Minibinder variants against a Lachnospiraceae nucleotidyltransferase domain

The target is a nucleotidyltransferase domain from Lachnospiraceae.

Target sequence: MSMDQAIKKLVEEFSEYIKEIYLYGSCARGEQKFSSDVDLFVRVKENTPSRVLRKMRIEAMPDEENLPEVDLKFTSGESFSQSYRFNENIKKEGKLIWKKD

Starting binder sequence: SIEAELERNDRILMDYIRRARKHFPGSAISRFKKGFRAIIDDPEAVARFLAGLRVLLEAAEAQ

The two are predicted to dock like this:
Amino acid sequence: MSMDQAIKKLVEEFSEYIKEIYLYGSCARGEQKFSSDVDLFVRVKENTPSRVLRKMRIEAMPDEENLPEVDLKFTSGESFSQSYRFNENIKKEGKLIWKKD
Amino acid sequence: SIEAELERNDRILMDYIRRARKHFPGSAISRFKKGFRAIIDDPEAVARFLAGLRVLLEAAEAQ
Repeated sequence: MSMDQAIKKLVEEFSEYIKEIYLYGSCARGEQKFSSDVDLFVRVKENTPSRVLRKMRIEAMPDEENLPEVDLKFTSGESFSQSYRFNENIKKEGKLIWKKD
Repeated sequence: SIEAELERNDRILMDYIRRARKHFPGSAISRFKKGFRAIIDDPEAVARFLAGLRVLLEAAEAQ
């Protein structure tokens, strides 16, 4: 529910900056608890301004407390992170949720 | 560095939003977001906004 709402807001307002959105973490593994955070990885275009990334974080976070928190990580590169372990985990368990045509 | 200071301010903002969600209704959170969007390009206004939000959070958390 909060993932669907966050994806809708991100795509509607920021699609010109977004290449892909991945779900990772406990929700991607099917291990989420009722209050588990929703972890999203967002690949953005090169030179996306920092203030746009800040706006995306704010808009993706649900207003109501009863919806799970949404955390965003960003990259503009081909990998997900400089961390080898993180890249291997998201390649293994990450789910592509949205991709720009 | 300027980049490090901006990253710290982003972490502070998100911490304040997370905490505000616990004490204020969604309509108030929506209003906070609208206020922030209107001033996002003015660093002095952002600083004043964060300082004001901190005061509100501290008061709410004390109860």

All structures and outcomes here are computed, and none has been checked by experiment.

Trial 1 makes F24L in the loop after the binder's first helix, where Phe24 has no consistent contact with the target. Predicted binding is stronger, and the variant becomes the incumbent, the design on which the next mutation is made. Leu24 has no consistent contact either. The only new feature is that binder Arg37 comes near the like-charged target Lys55, so the contacts do not explain the gain.

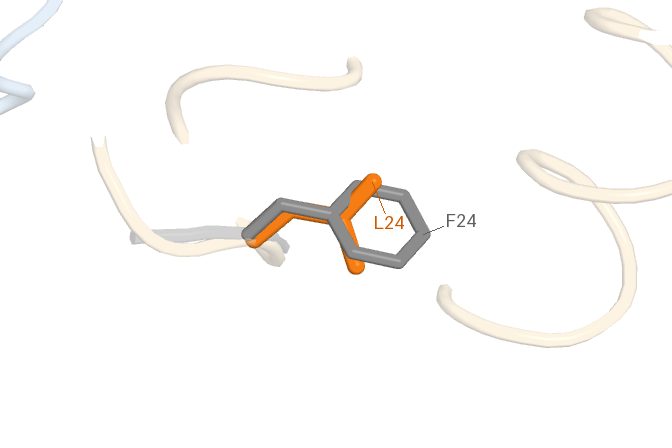
F24L, with the old side chain in gray and the new in orange; target residues, blue in these close-ups, are too distant to appear here. The close-ups each come from a single predicted structure, whose polar contacts are dashed; the text goes by what most predictions agree on, which may be fewer bonds.

Trial 2 is R37T, in the second helix. Binder Arg37 forms salt bridges with target Glu13 and Glu59 while lying near target Lys55. Computed binding is essentially unchanged, and the incumbent stays. Thr37 only grazes Lys55, and binder Arg21 loses its packing against target Pro62. Relief of the repulsion may offset the lost salt bridges, or they may contribute little.

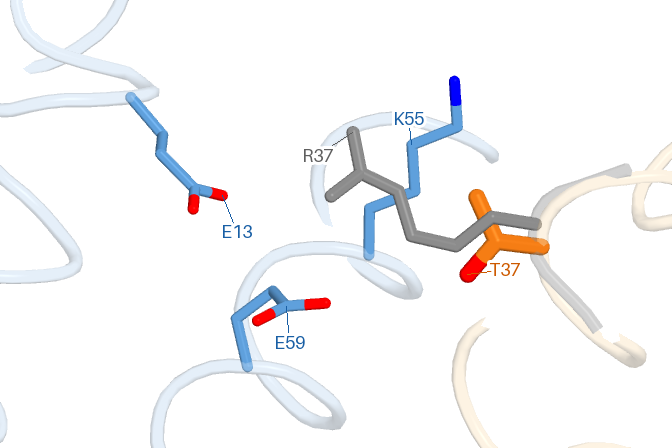
R37T with target Glu13, Lys55 and Glu59.

Trial 3 makes R21N in the first helix. Binder Arg21 lies against target Met61 and Pro62, hydrogen-bonds to the backbone of target Pro62, Glu64 and Leu67, and pairs with target Glu69. The variant underperforms badly in silico and is dropped. It cannot be placed reliably on the target, so no new contacts can be described. Asparagine probably lacks the reach and positive charge that let arginine hold this acidic loop.

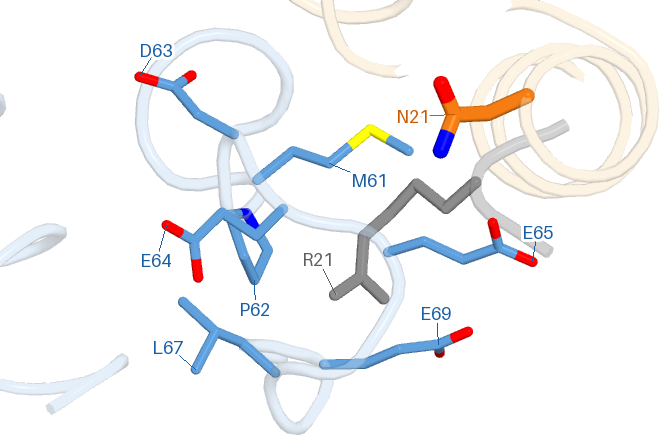
R21N with target Met61 through Glu65, Leu67 and Glu69.

Trial 4 is D10T, earlier in the first helix, where Asp10 rests against target Arg54 and forms salt bridges with it and target Arg57. Computed binding goes up sharply, and D10T joins F24L in the incumbent. Thr10 packs against target Arg54 and Ile58. Binder Leu6 and Glu7 now meet Arg54 too, Glu7 through a salt bridge, while binder Met14 and Arg21 lose packing against target Ile58 and Met61, respectively. Threonine's methyl group plausibly suits the edge of this hydrophobic patch better than a carboxylate, with Glu7 taking over the charge pairing.

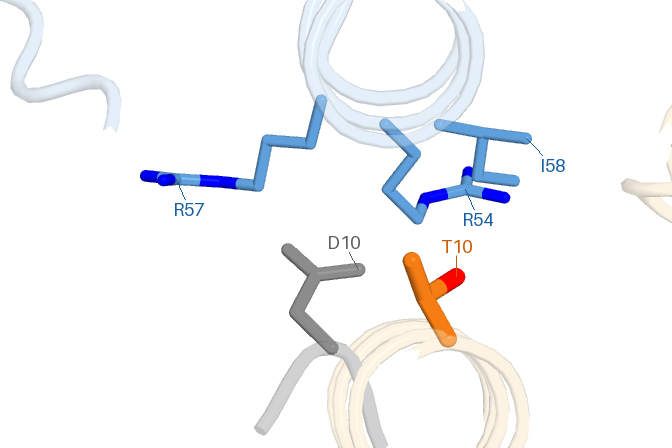
D10T with target Arg54, Arg57 and Ile58.

Trial 5, R11E, reverses the charge of a first-helix residue with no lasting target contact. The mutation is predicted to be harmless but no help, and is not kept. Glu11 also stays clear of the target, which probably explains the indifference. Binder Arg37 moves away from target Lys55 without evident benefit.

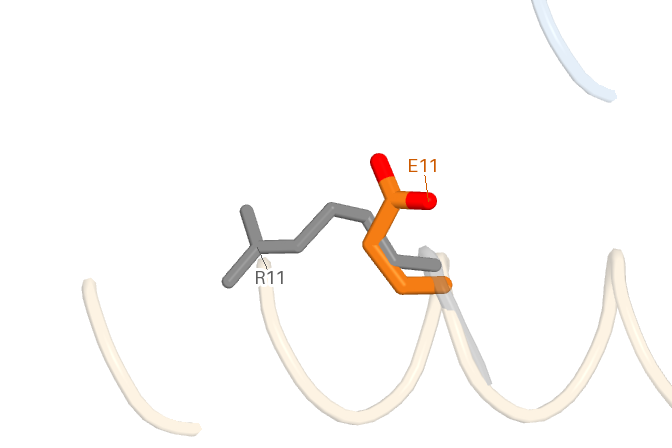
R11E, with no target residue near enough to draw.

Trial 6 makes K22L late in the first helix, where Lys22 just brushes target Glu65. Predicted binding holds level, so Lys22 remains. Leu22 packs against Glu65, but a hydrophobic contact with an acidic loop residue is presumably worth little.

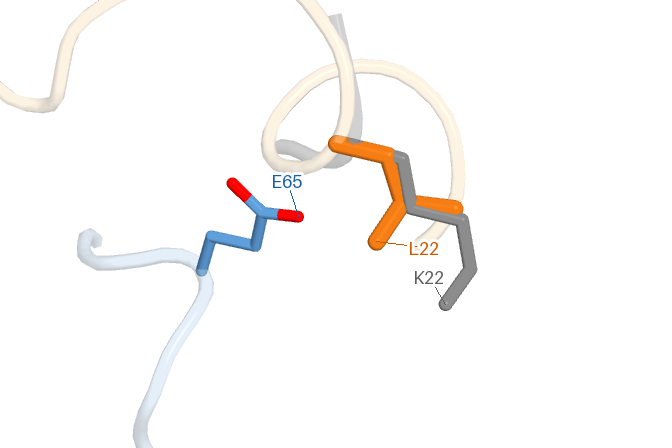
K22L with target Glu65.

Trial 7 is I40R, in the loop after the second helix. Binder Ile40 sits against target Arg54 and Lys55 and makes a backbone hydrogen bond to Arg54. The variant is expected to be a much weaker binder and is set aside. Arg40 keeps the hydrogen bond but now meets target Ile58 and pairs with target Glu59, and the whole binder shifts. Binder Glu7 trades target Arg54 for Arg57, while binder Leu13 and Ile17 leave target Ile58 and Met61. A positive side chain likely fits poorly against Arg54 and Lys55, and the new contacts do not seem to repay the disturbed packing.

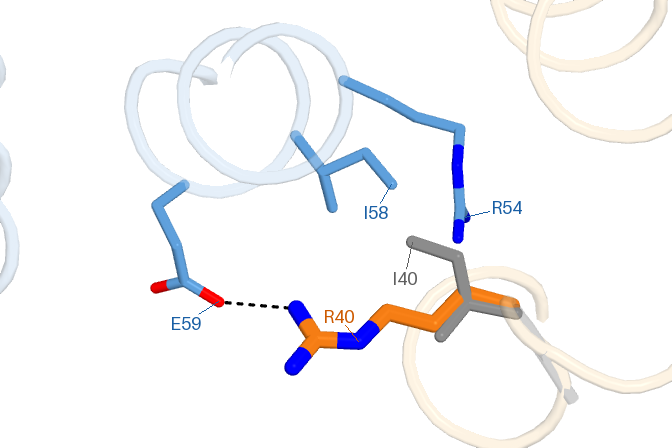
I40R with target Arg54, Ile58 and Glu59, the old binder superimposed on the new pose.

Trial 8, I17L, changes a first-helix residue that leans on target Met61. Computed binding hardly moves, and the incumbent stands. Leu17 keeps that contact, suggesting that either aliphatic shape serves. Binder Lys22 gains packing against target Glu65, while binder Arg21 loses some of its contacts, including the salt bridge to target Glu69.

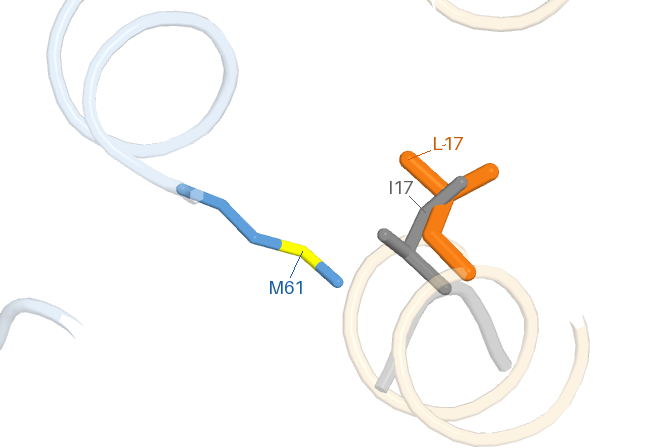
I17L with target Met61.

Trial 9 makes L13V, shortening a first-helix side chain that touches target Ile58. The variant matches the incumbent in silico and is not adopted. Val13 has no regular target contact, but binder Met14 now reaches Ile58, which may compensate. Binder Lys33 moves a backbone hydrogen bond from target Ile58 to Glu59, and binder Arg21 loses those to target Glu65 and Leu67.

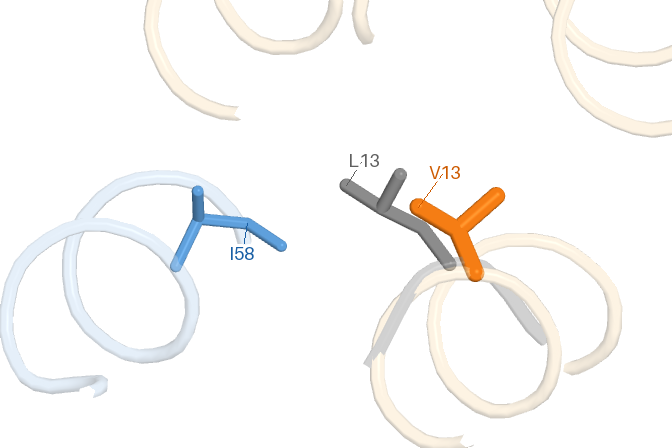
L13V with target Ile58.

Trial 10 is F36Y, in the second helix, where Phe36 also rests on target Ile58. Predicted binding is about the same, so Phe36 stays. Tyr36 preserves the contact, probably because the ring does the packing in both residues. Binder Arg21 loses hydrogen bonds to the backbone of target Glu64, Glu65 and Leu67 at no apparent net cost.

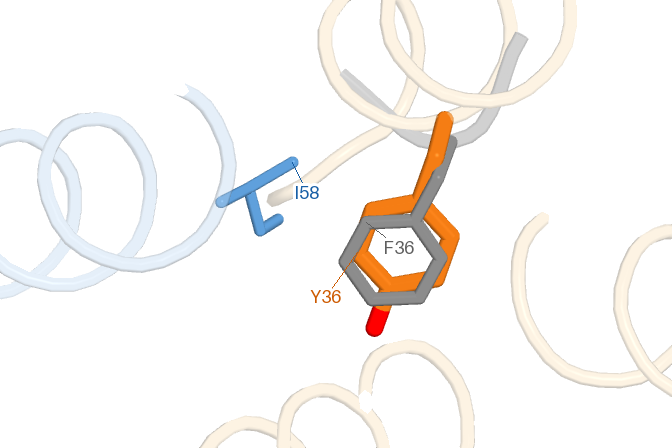
F36Y with target Ile58.

Trial 11 makes S30H in the second helix, where Ser30 has only glancing contact with target Asp63. The mutation is predicted to be neutral and is not carried forward. His30 engages Asp63 no more closely, so the position appears peripheral.

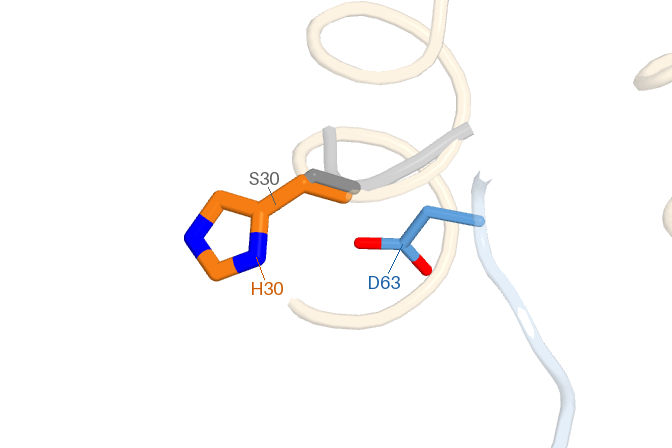
S30H with target Asp63.

Trial 12, L13K, returns to the binder leucine that packs against target Ile58. Computed binding goes down steeply, and Leu13 is retained. Lys13 makes no stable target contact, binder Glu7 loses its packing and salt bridge with target Arg54, and binder Arg21 loses its hydrogen bond to target Glu65. Binder Lys33 gains contact with target Glu59. Valine also gave up Ile58 and was tolerated, so the likelier cause is a long, positive side chain beside hydrophobic packing and near Arg54.

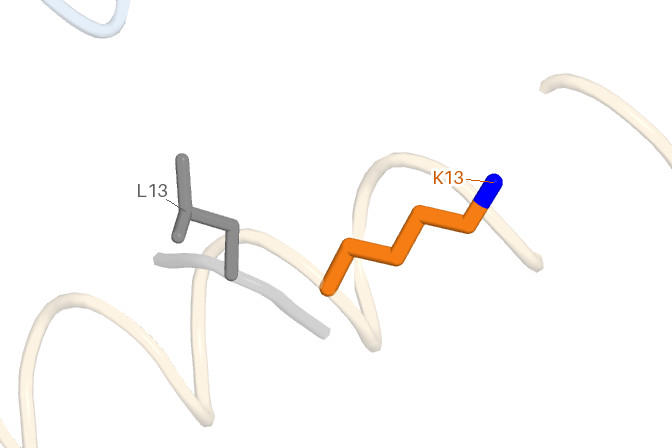
L13K, the old binder superimposed on the new pose, with no target residue near enough to draw.

Trial 13 is R37H. In this incumbent, binder Arg37 pairs with target Glu13 and Glu59 and lies against target Ile58 and the like-charged Lys55. The variant is expected to bind about equally well, and the incumbent is unchanged. His37 keeps the packing and hydrogen-bonds to Glu59, while binder Met14 picks up Ile58. As with threonine, the salt bridges look dispensable.

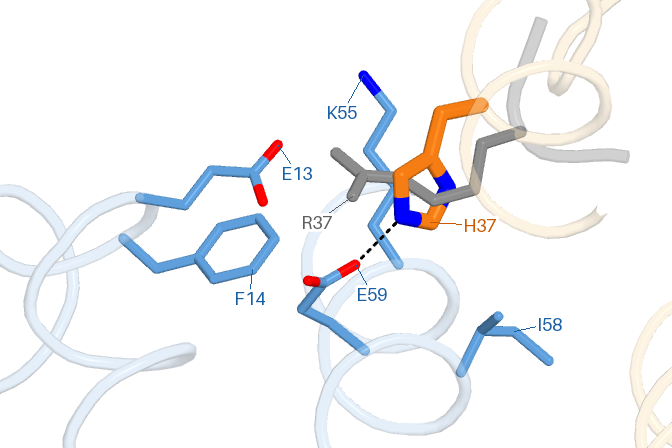
R37H with target Glu13, Phe14, Lys55, Ile58 and Glu59.

Trial 14, R37V, puts a small hydrophobic residue in place of the same arginine, with its salt bridges and packing. Computed binding stays level, and the mutation is not kept. Val37 still touches target Lys55 and Ile58. Binder Lys22 and Lys33 gain packing against target Glu65 and Glu59, respectively, as binder Arg21 loses hydrogen bonds to the target loop. Position 37 apparently needs no polar group.

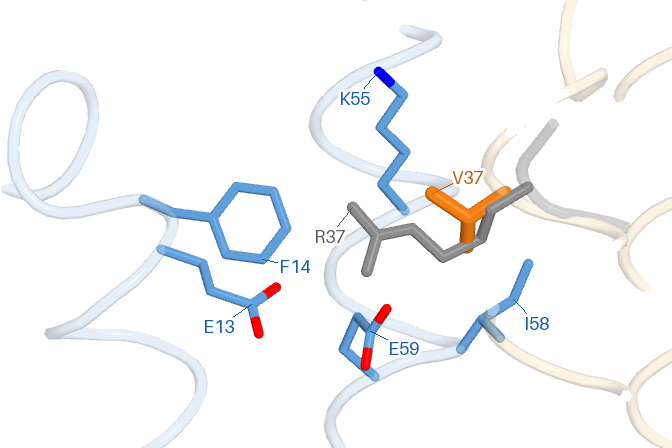
R37V with target Glu13, Phe14, Lys55, Ile58 and Glu59.

Trial 15, R37A, removes most of the side chain that reaches target Glu13, Lys55, Ile58 and Glu59. It is predicted to be harmless, though it does not displace the incumbent. Ala37 merely skims Lys55. Binder Lys33 gains contact with Glu59 and loses packing against target Met61, and binder Arg21 again sheds some hydrogen bonds. Even the packing at position 37 seems to add little.

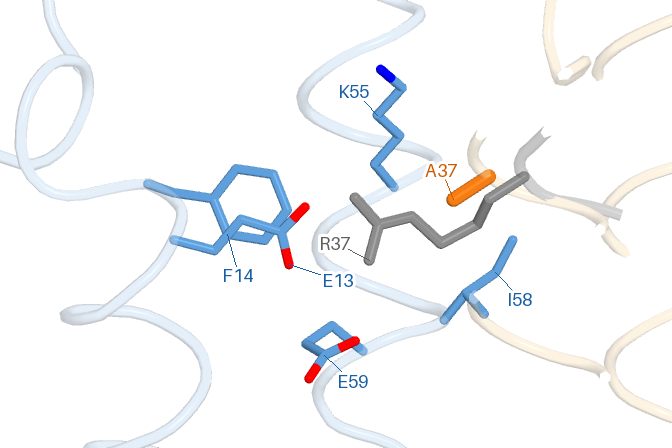
R37A with target Glu13, Phe14, Lys55, Ile58 and Glu59.

Trial 16 makes G26D near the start of the second helix, where Gly26 is marginally in contact with target Asp63. There is no appreciable change in predicted binding, and Gly26 stays. Asp26 packs against target Asp63 and Glu64 but brings its negative charge close to Glu64, so added contact and repulsion may cancel.

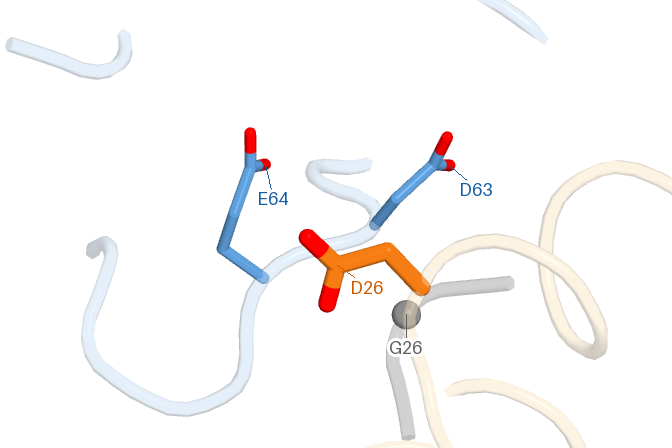
G26D with target Asp63 and Glu64.

Trial 17 is K33Y, in the second helix. Binder Lys33 packs against target Ile58 and Met61, hydrogen-bonds to their backbones and forms a salt bridge with target Asp63, with target Lys9 nearby. Predicted binding is far weaker, and the variant is discarded. No dependable bound arrangement emerges. Tyrosine probably cannot replace an ammonium group that satisfies backbone carbonyls and a carboxylate together, and its ring may be too bulky.

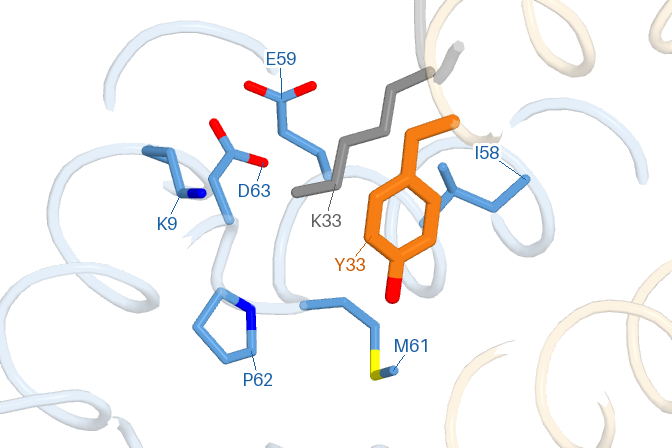
K33Y with target Lys9, Ile58, Glu59, Met61, Pro62 and Asp63.

Trial 18 makes V46Q in the third helix, where Val46 has no persistent contact with the target. The variant outperforms the incumbent in silico and replaces it. Gln46 does not engage the target either, so the contacts offer no explanation. An effect on the binder's own fold or surface is possible.

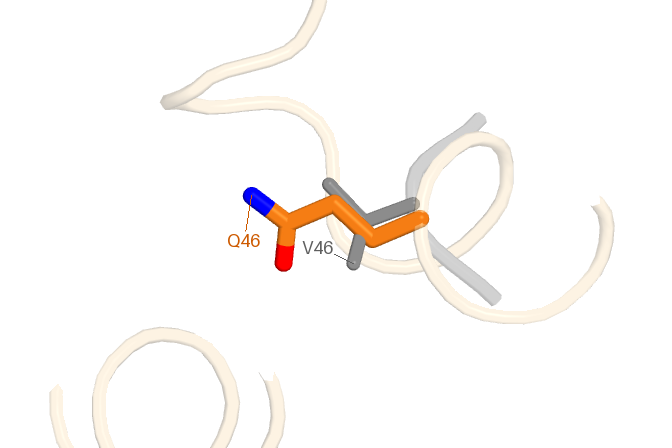
V46Q, with no target residue near enough to draw.

Trial 19 repeats R37H with Gln46 in place. Here binder Arg37 forms salt bridges with target Glu13 and Glu59 and packs against Glu59 and target Lys55. Computed binding is much the same, and Arg37 is retained. His37 lies against target Lys55 and Ile58 and hydrogen-bonds to Glu59. Binder Lys33 gains a hydrogen bond to the Glu59 backbone and loses packing against target Met61. Position 37 appears just as tolerant in this background.

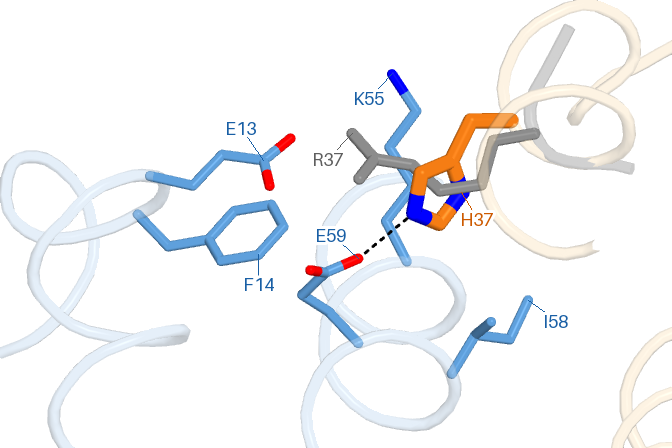
R37H with target Glu13, Phe14, Lys55, Ile58 and Glu59.

The best design of the series is D10T+F24L+V46Q. Its predicted binding is far stronger than that of the start, and its interface is modelled with confidence.

Final binder sequence: SIEAELERNTRILMDYIRRARKHLPGSAISRFKKGFRAIIDDPEAQARFLAGLRVLLEAAEAQ

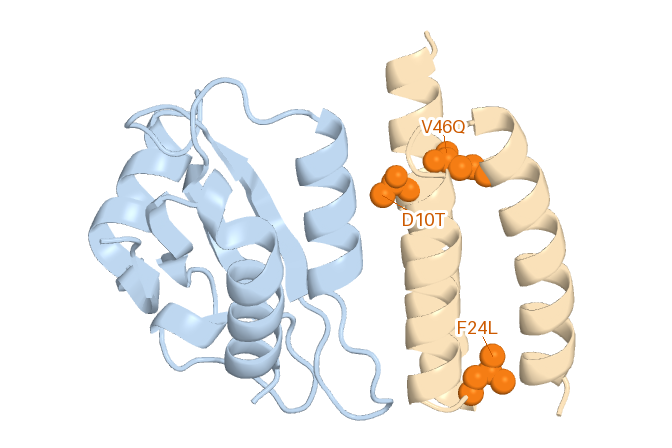
The final complex, with the target in pale blue, the binder in pale orange and the side chains that differ from the start as orange spheres.

The predictions favor a binder that holds the target's stretch from Ile58 to Glu69, with its acidic loop, through long, positive hydrogen-bond donors. Binder Arg21 and Lys33 both reach backbone carbonyls and carboxylates there. Some of their individual contacts can lapse without penalty, but the one replacement tried at each position, asparagine at 21 and tyrosine at 33, is predicted to be very harmful.

Around target Arg54, Ile58 and Met61, the predictions favor uncharged packing: threonine over aspartate at binder position 10, leucine or valine at 13, isoleucine or leucine at 17, phenylalanine or tyrosine at 36, and isoleucine at 40. Binder Met14 adds to this surface, and binder Glu7 and Asp41 pair with Arg54, though none of these is varied. Lysine at 13 and arginine at 40 are the choices to avoid, probably because they bring positive charge to a hydrophobic and basic part of the target.

Binder position 37 accepts threonine, histidine, valine and alanine despite arginine's salt bridges, and the mutations tried at 11, 22, 26 and 30 make little computed difference. Away from the interface, the predictions prefer binder Leu24 and Gln46, for reasons the contacts do not reveal.